# Antibody mutations against a Myxococcota PilZ domain-containing protein

Target, a PilZ domain-containing protein from Myxococcota: MSHFRAHERRSVRLPVDLVGQRSGASSRGLVIDVSLAGAGLETEEALLAGEHLTISFATPTLWDPLVVMAVVAWAQPPQWIDAPEAGGRGRLVARAGVQFEFAAPADVLAMFDMLSAL

Starting antibody Fv, numbered sequentially along each chain (H: heavy, L: light; unprefixed residues are the target's): VH: QVQLQESGPGLVKPSETLSLTCTVSGYSIIGIDPWGWIRQPPGKGLEWIGSILYGESPHYNPSLKTRVTISVDTSKNQFSLKLSSVTAADTAVYYCARLYRKPPTKPGVPRRPNFIWGQGTMVTVSS VL: QSALTQPPSASGSPGQSVTISCTGTSSDIGGYNGVSWYQQHPGKAPKLMIYEVSKRPSGVPDRFSGSKSGNTASLTVSGLQAEDEADYYCSSRLKPPRLVFGGGTKLTVL

Structure prediction before any mutation:
């Protein structure tokens, strides 16, 4: 029986919806690595360290998104990621790290199950 | 305001490929919502063709699986349907849709709209 | 991949109630709380009336109600009105992101 080890980060590319708790604004993000404790994000708009977010994950095994609270642990301003090419353009990407905030043990278990199914 | 619009040829010859595009405005197809194709032959019921969630392989109705391809073009905010080797049985109104997911109920997460269907486009397969 | 089973027709008089059944399996209706009901008037696109078994979208009158028991979902239309005459389709979630539809029920208001 294989188990996902706590705090072991995996490289992924998981689309997520983000909602700022103070602003109520929603945006799109991409999780680029994830563990039971937190995630690395790429976003179109910069985040602020200390900002509280609601993160919604889609999974192939659940109809309802997994919804997790998080706090931004660190954030970088937007930077060009790709070098420009003929006809192609780089894009602005803001990177951030978040720590998950679980309200109940069931939420931790739900995250564990999601990560185990990756 | 989120809108979906189907486009493509209304007439397709037997044995050829039916090709439709759904253009989504007012909402990004990059995210956690699945996007789907549904059809309705004249005088008959609704049939789910397939669905795609961005970043994952598409899923198809087993009865159509060998003939169906669904794809996404994020630069145009579009997703597409190809159905190969068509016959008269493939004559139908074709709908694109944003498929329902339960909206998050946690504080600070806005409610999403319900299922949104395109207006539908009639595709006739005729020799 | 089997279609959900609905009666082909149902009828009632104005002011009465009608219930339309939708029978599936433990792999769809019995296994998920993702039953939806759609109303379709001739020449129109389907309109969502019920989602998640029993919830109504904004703008749908409360005389439309949904329930399920085991592998059978039900739509009840109370206080029938002439405009309720339409085709009604159930759908259910399967393993995500798959769906299945019922064959439809023509509701006639007598």
């Amino acid at each position: 029986m294989s188990h996902f080890r706590a705090h072991e980060r995996r490289s992924v590319r998981l689309p997520v919806d983000l909602v700022g708790q103070r602003s109520g604004a929603s945006s799109r993000g991409l999780v680029i690595d994830v563990s039971l404790a937190g995630a690395g994000l790429e976003t179109e708009e910069a985040l602020l360290a200390g900002e509280h977010l609601t993160i919604s994950f889609a999974t192939p095994t659940l109809w309802d998104p997994l919804v997790v609270m998080a706090v931004v642990a660190w954030a970088q301003p937007p930077q060009w990621i790709d070098a420009p090419e003929a006809g192609g353009r780089g894009r602005l990407v803001a990177r951030a790290g978040v720590q998950f905030e679980f309200a109940a043990p069931a939420d931790v278990l739900a995250m564990f199950d999601m990560l185990s199914a990756l | 305001q989120v809108q979906l619009q189907e486009s493509g040829p209304g007439l397709v010859k037997p044995s050829e490929t039916l090709s439709l595009t759904c253009t989504v405005s007012g909402y990004s197809i990059i995210g956690i919502d699945p996007w789907g194709w549904i059809r309705q032959p004249p005088g008959k019921g609704l049939e789910w063709i397939g669905s795609i969630l961005y970043g994952e392989s598409p899923h198809y109705n087993p009865s159509l699986k060998t003939r169906v391809t669904i794809s996404v073009d994020t630069s145009k905010n579009q997703f597409s349907l190809k159905l190969s080797s068509v016959t008269a049985a493939d004559t139908a109104v074709y709908y694109c849709a944003r498929l329902y997911r339960k909206p998050p109920t946690k504080p600070g997460v806005p409610r999403r709209p319900n299922f949104i269907w395109g207006q539908g486009t009639m595709v006739t397969v005729s020799s | 991949q089997s279609a959900l089973t609905q009666p082909p027709s149902a009828s009632g008089s104005p002011g009465q109630s009608v219930t339309i059944s939708c029978t599936g399996t433990s792999s769809d209706i019995g296994g998920y709380n993702g039953v939806s009901w759609y109303q379709q008037h001739p020449g129109k696109a389907p309109k969502l009336m019920i989602y998640e078994v029993s919830k109504r979208p904004s703008g749908v009158p409360d005389r439309f109600s949904g329930s399920k028991s085991g592998n059978t979902a039900s739509l009840t239309v109370s206080g029938l009105q002439a405009e309720d005459e339409a085709d009604y389709y159930c759908s259910s979630r399967l393993k995500p992101p798959r769906l299945v539809f019922g064959g439809g029920t023509k509701l006639t208001v007598l």

All structures and effects on binding described here come from computation, not experiment.

## Round 1: L:p.Pro96Trp and L:p.Pro97Trp

These two CDR-L3 mutations rank far lower than the starting design, which remains the current lead. L:Pro96 originally rests against Thr61, Leu62 and Trp63, while L:Pro97 grazes Trp63. The variant has no reliable pose. Two bulky rings may crowd this target loop, or losing both prolines may reshape the CDR.

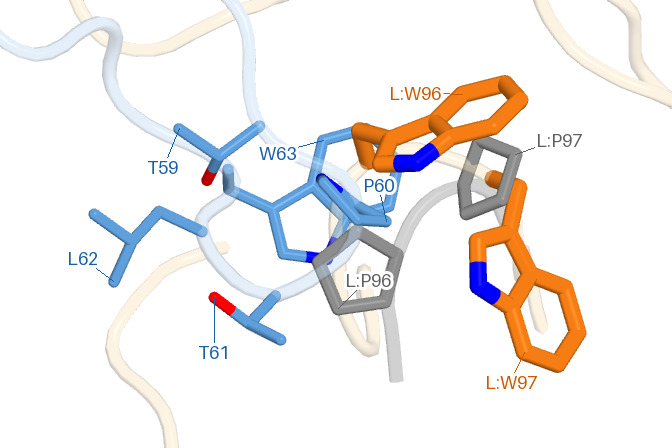
L:p.Pro96Trp and L:p.Pro97Trp overlaid on the earlier pose near Thr61 to Trp63, with old side chains gray, new ones orange and target residues blue. In every panel, a dashed line is a polar contact in that particular model; the text goes by what most predictions agree on, which may be fewer bonds.

## Round 2: H:p.Ile32Trp

Tryptophan at this CDR-H1 position ranks lower and is dropped. The isoleucine nestles against Val16, Asp17, Ala58 and Pro65, whereas the variant cannot be placed confidently. The site probably lacks room for an indole ring.

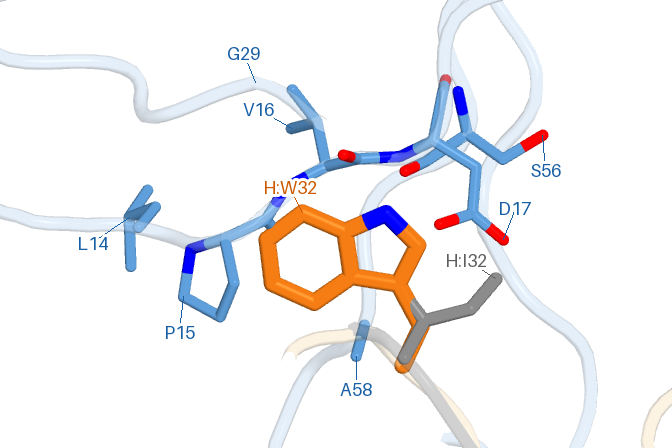
H:p.Ile32Trp overlaid on the earlier pose near Val16, Asp17 and Ala58.

## Round 3: H:p.Gly108Arg and L:p.Leu94Gly

The ranking holds about level, so the current lead stays. In CDR-H3, H:Arg108 adds a hydrogen bond to the Arg22 backbone, while L:Gly94 loses the leucine's backbone bond to Trp63. H:Arg101 trades Leu62 and Trp63 for a salt bridge with Asp17. Gains and losses may cancel.

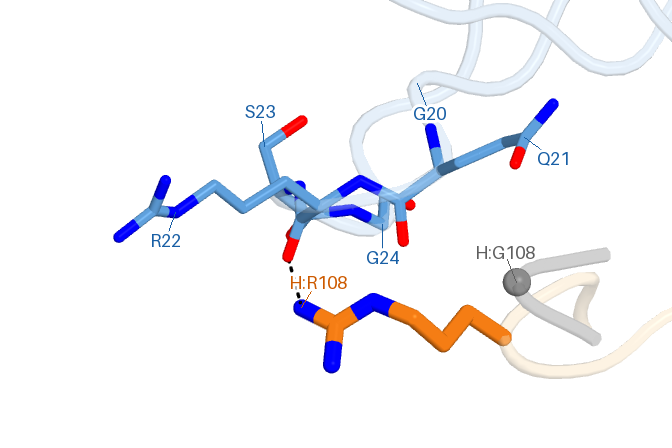
H:p.Gly108Arg beside target residues Gly20 to Gly24.

## Round 4: H:p.Val109Arg and L:p.Pro96Ser

This pair ranks about the same and is not kept. H:Arg109 in CDR-H3 only brushes Gly24, and L:Ser96 gives up the proline's close packing. New backbone hydrogen bonds from H:Tyr100 and L:Lys95 to Trp63 may compensate, suggesting that the proline is replaceable.

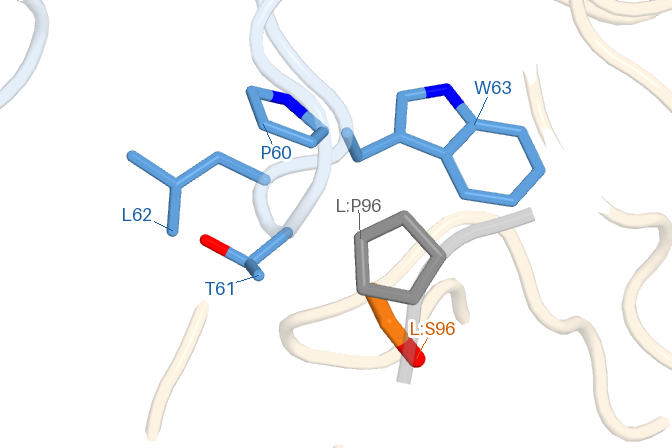
L:p.Pro96Ser beside target residues Pro60 to Trp63.

## Round 5: H:p.Gly108Arg and L:p.Arg98Tyr

The rank hardly moves, and neither mutation is retained. This time H:Arg108 finds no stable partner, so its earlier hydrogen bond looks undependable. In CDR-L3, L:Tyr98 skims Trp63 just as the arginine does.

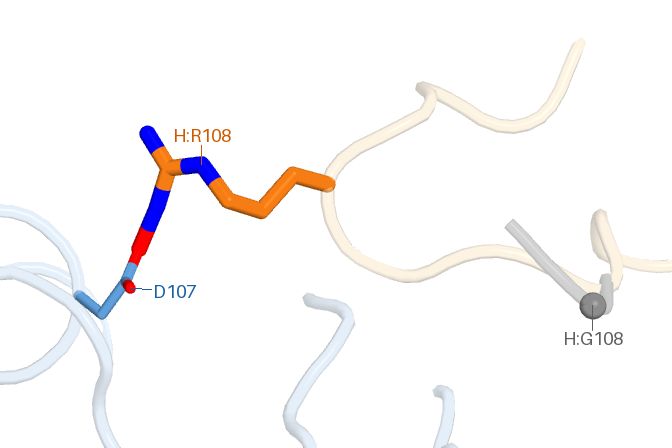
H:p.Gly108Arg and target Asp107, with the old binder overlaid on the new pose.

## Round 6: H:p.Pro104Leu and H:p.Pro110Phe

Replacing these CDR-H3 prolines leaves both the rank and the current lead essentially unchanged. H:Leu104 adds a faint touch on Val19 to the one on Ser56, and position 110 still makes no lasting contact. Hydrophobic bulk presumably offers little without a surface to bury against.

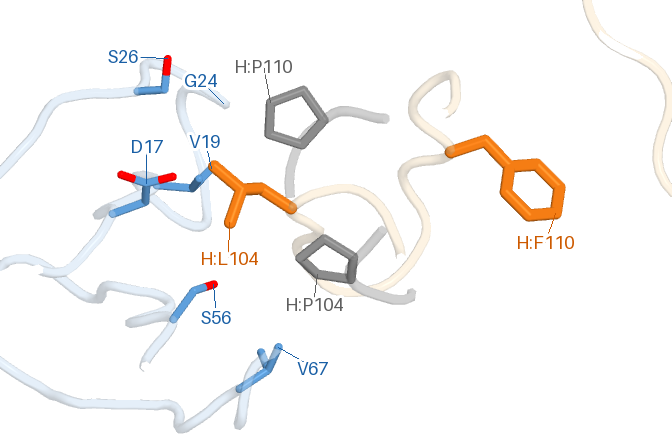
H:p.Pro104Leu and H:p.Pro110Phe, shown with target Val19, Ser56 and Val67.

## Round 7: L:p.Leu94Ala and L:p.Pro97Ser

The variant ranks lower and is set aside. In the current lead, L:Leu94 bonds to Trp63 through its backbone and L:Pro97 lightly touches it; afterwards, no dependable pose emerges. Since round 3 tolerates glycine at 94, lost leucine bulk alone is an unconvincing explanation.

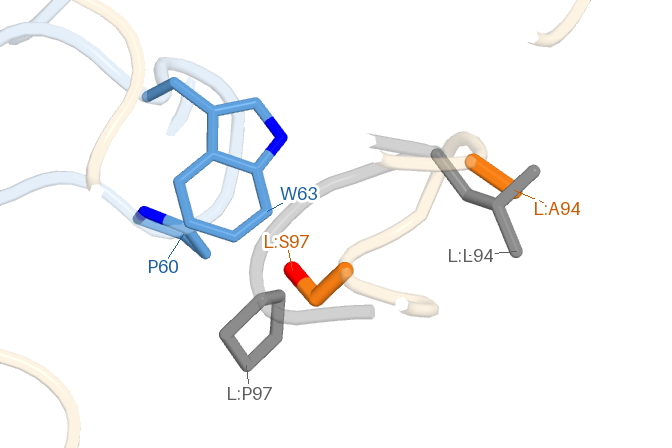
L:p.Leu94Ala and L:p.Pro97Ser overlaid on the earlier pose near Pro60 and Trp63.

## Round 8: H:p.Pro104Thr and L:p.Pro97Arg

Together these rank higher and become the current lead. Both prolines make only glancing contacts, whereas H:Thr104 lies against Val67 and L:Arg97 hydrogen-bonds to the backbone of Thr59 and Leu62. Arginine's reach and multiple donors suit exposed loop carbonyls. H:Lys106 also gains a salt bridge with Asp107, although H:Arg101 loses its bonds to Leu62 and Trp63. Neither mutation can be credited alone.

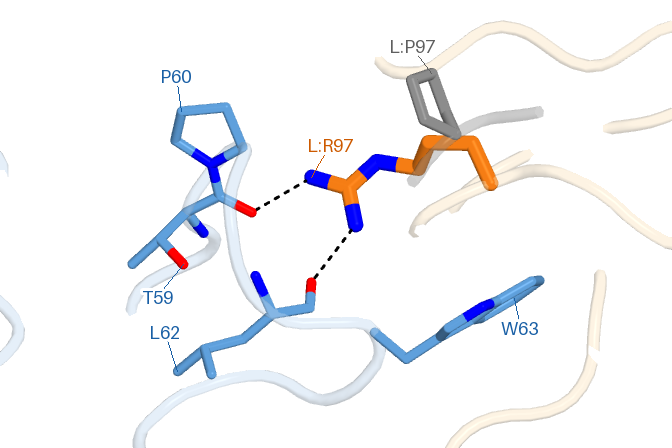
L:p.Pro97Arg with target Thr59, Pro60, Leu62 and Trp63.

## Round 9: H:p.Tyr100Arg and L:p.Arg93Glu

This combination ranks far lower, leaving the current lead in place. H:Tyr100 in CDR-H3 only grazes Trp63, but L:Arg93 in CDR-L3 lies against it and forms a salt bridge with Asp64. The variant's pose is uncertain. Glutamate could turn that attraction into repulsion, though the heavy-chain mutation may contribute.

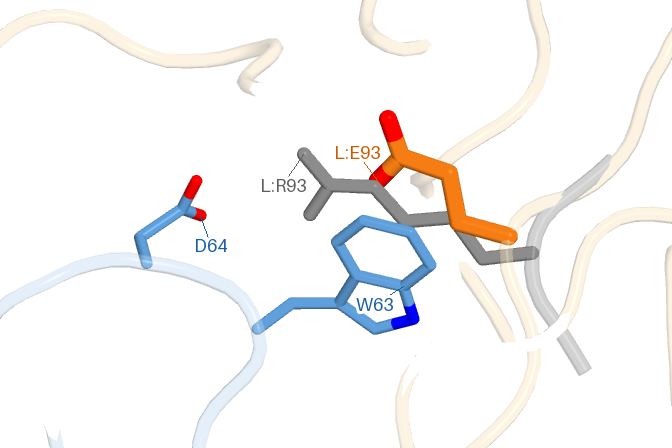
L:p.Arg93Glu overlaid on the earlier pose beside Trp63 and Asp64.

## Round 10: H:p.Ser28Asp and L:p.Leu94His

Far lower is how this pair ranks, and it is discarded. Beforehand, H:Ser28 in CDR-H1 and L:Leu94 only brush Arg28 and Trp63, respectively. No trustworthy pose results, although aspartate might seem a natural partner for arginine. These light contacts do not explain the drop.

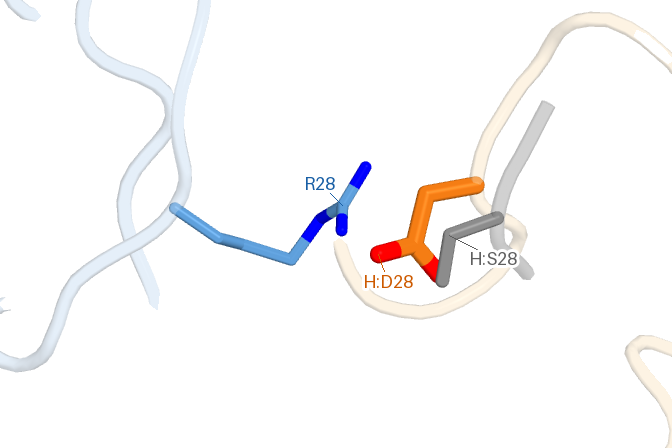
H:p.Ser28Asp overlaid on the earlier pose near target Arg28.

## Round 11: H:p.Tyr54Phe and L:p.Arg93Trp

The double mutant ranks far lower and is not carried forward. H:Tyr54 in CDR-H2, only lightly touching Pro15, loses its hydroxyl, while tryptophan at L:93 cannot form the Asp64 salt bridge. Again the pose is unresolved. Together with round 9, this points to L:Arg93 as important, without isolating it.

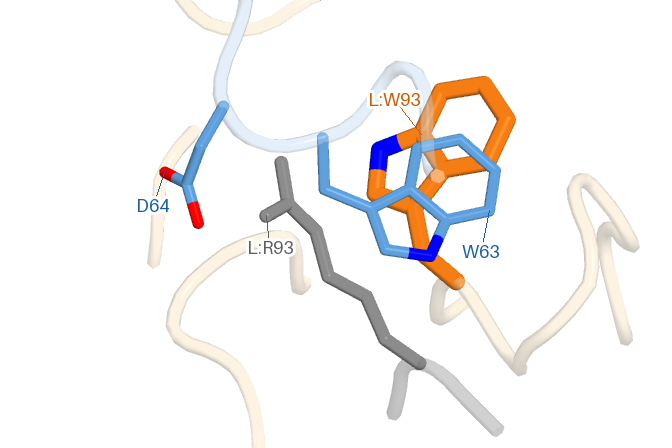
L:p.Arg93Trp with target Trp63 and Asp64.

## Round 12: H:p.Thr105Pro

This single CDR-H3 mutation ranks far higher and gives the new current lead. The threonine has no consistent contact, but proline settles against Val67. H:Thr104 shifts from Val67 to Val19 and Thr54, and H:Ser28 gains a hydrogen bond to Arg28, while H:Lys106 loses its salt bridge. Proline plausibly both supplies a nonpolar surface and stiffens the loop against the target's strands.

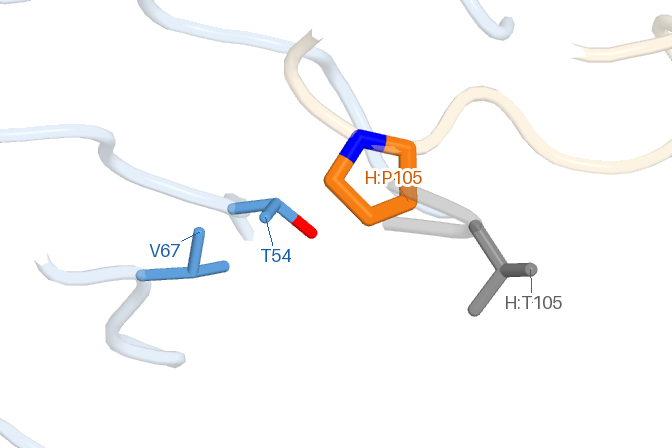
H:p.Thr105Pro near Thr54 and Val67, with the old binder overlaid on the new pose.

## Round 13: H:p.Tyr27Glu and H:p.Arg101His

With these mutations the design ranks far lower, so the current lead stands. H:Tyr27 in CDR-H1 skims Arg28, while H:Arg101 forms a salt bridge with Asp17 and rests on Pro65. Neither replacement holds a contact. Histidine, shorter and mostly uncharged, is probably a poor partner for Asp17, though losing the tyrosine may matter too.

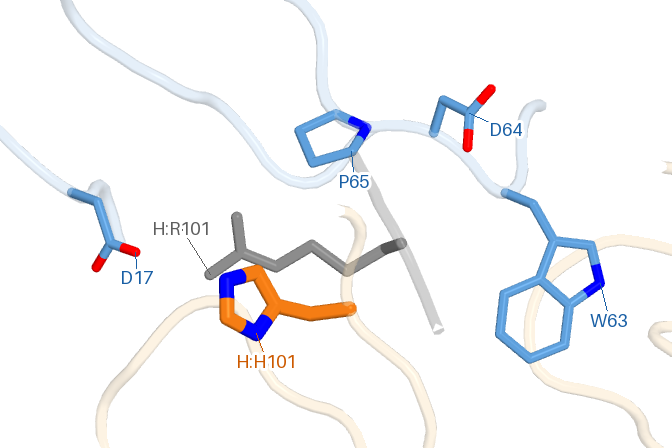
H:p.Arg101His with target Asp17, Trp63, Asp64 and Pro65.

## Round 14: H:p.Gly55Ser and H:p.Glu56Phe

These CDR-H2 neighbours rank higher and join the current lead. H:Ser55 makes faint new contacts with Leu14 and Pro15. Where glutamate merely grazes Thr59 and Pro60, H:Phe56 covers both, plus Ala58 and Leu118. An aromatic ring likely suits this largely nonpolar patch better than a carboxylate, although serine's share is untested.

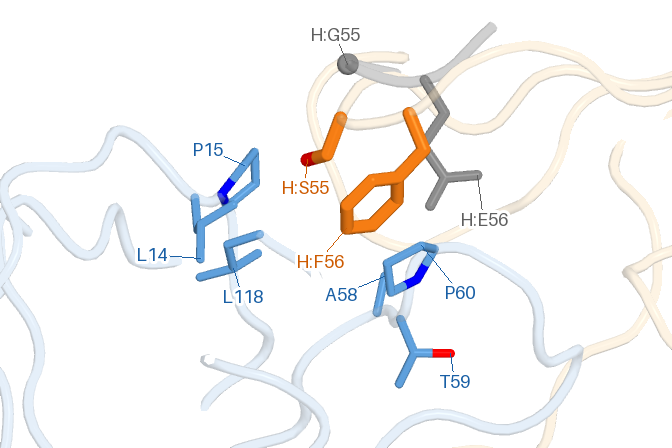
H:p.Gly55Ser and H:p.Glu56Phe with target Leu14, Pro15, Ala58 to Pro60 and Leu118.

## Round 15: H:p.Ser28Arg and L:p.Arg98Lys

No real change in rank follows, and the pair is left out. H:Arg28 keeps the backbone bond to target Arg28 but exchanges serine's side-chain hydrogen bond for packing between like charges. L:Lys98 preserves the backbone bond to Trp63. Main-chain contacts may explain the tolerance at both sites.

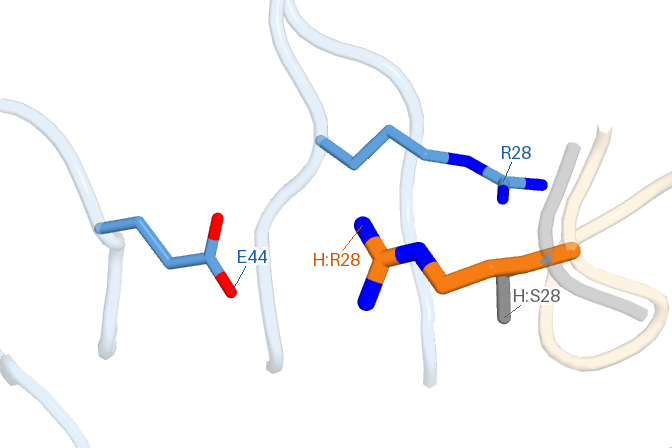
H:p.Ser28Arg with target Arg28 and Glu44.

## Round 16: H:p.Gly31Thr and H:p.Ile32Phe

This CDR-H1 pair ranks far lower and is dropped. H:Thr31 brushes Pro15 and Arg28 as glycine does, and H:Phe32 keeps isoleucine's contacts with Asp17, Ser56, Ala58 and Pro65. However, H:Ser28 loses its backbone bond to Arg28, and H:Ile30 leaves Pro15. Added bulk may displace the loop, consistent with round 2, though either mutation could be responsible.

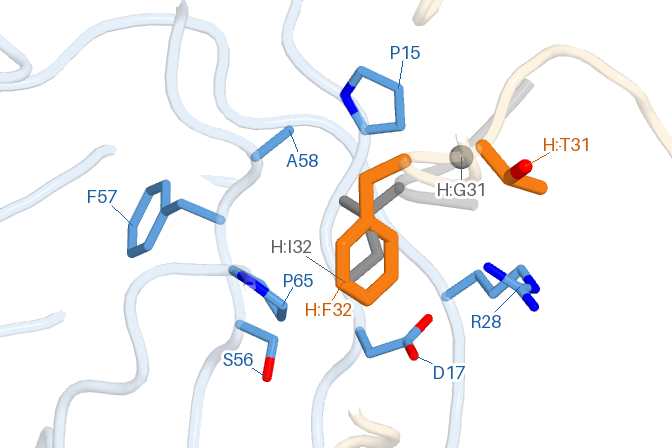
H:p.Gly31Thr and H:p.Ile32Phe with target Pro15, Asp17, Arg28, Ala58 and Pro65.

## The final design

The best design comes from round 14 and ranks far higher than the start, with a confidently predicted interface. It carries H:p.Gly55Ser, H:p.Glu56Phe, H:p.Pro104Thr, H:p.Thr105Pro and L:p.Pro97Arg.

Final sequence: VH: QVQLQESGPGLVKPSETLSLTCTVSGYSIIGIDPWGWIRQPPGKGLEWIGSILYSFSPHYNPSLKTRVTISVDTSKNQFSLKLSSVTAADTAVYYCARLYRKPTPKPGVPRRPNFIWGQGTMVTVSS VL: QSALTQPPSASGSPGQSVTISCTGTSSDIGGYNGVSWYQQHPGKAPKLMIYEVSKRPSGVPDRFSGSKSGNTASLTVSGLQAEDEADYYCSSRLKPRRLVFGGGTKLTVL

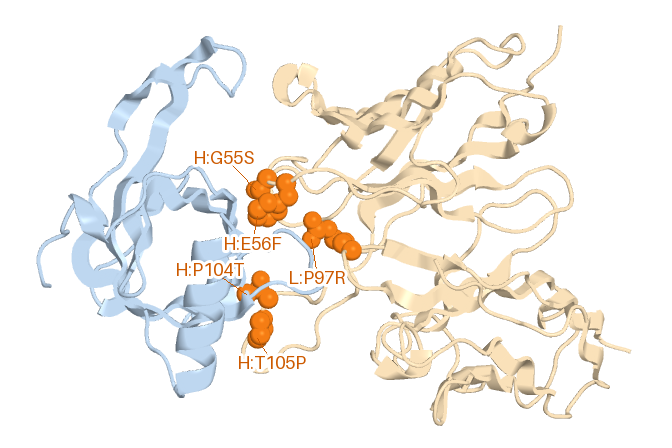
The final complex, with the target pale blue, the binder pale orange and side chains that differ from the start as orange spheres.

## What this target wants from a binder

Along the target's Thr59 to Asp64 loop, the predictions favor hydrogen bonds and positive charge. L:Arg97 reaches the loop's backbone, L:Arg93 lies against Trp63, and both L:Arg93 and H:Lys102 pair with Asp64. L:Leu94 and L:Arg98 bond to Trp63 through their main chains.

On the neighbouring surface, they favor well-fitted side chains: a compact aliphatic H:Ile32 against Ala58 and Pro65, an aromatic H:Phe56 over Pro60 and Leu118, a small polar H:Thr104 at Ser56, and H:Pro105 on Val67, the clearest individual gain. H:Arg101 supplies a long, positive partner for Asp17, while H:Tyr27, H:Ser28 and H:Ile30 engage Arg28.

The predictions argue against aromatic bulk at H:32, paired tryptophans at L:96 and L:97, and replacing L:Arg93 or H:Arg101, although most of this evidence comes from double mutants. Larger side chains at H:108 to H:110, which seldom reach the target, bring no predicted benefit in the pairs tried.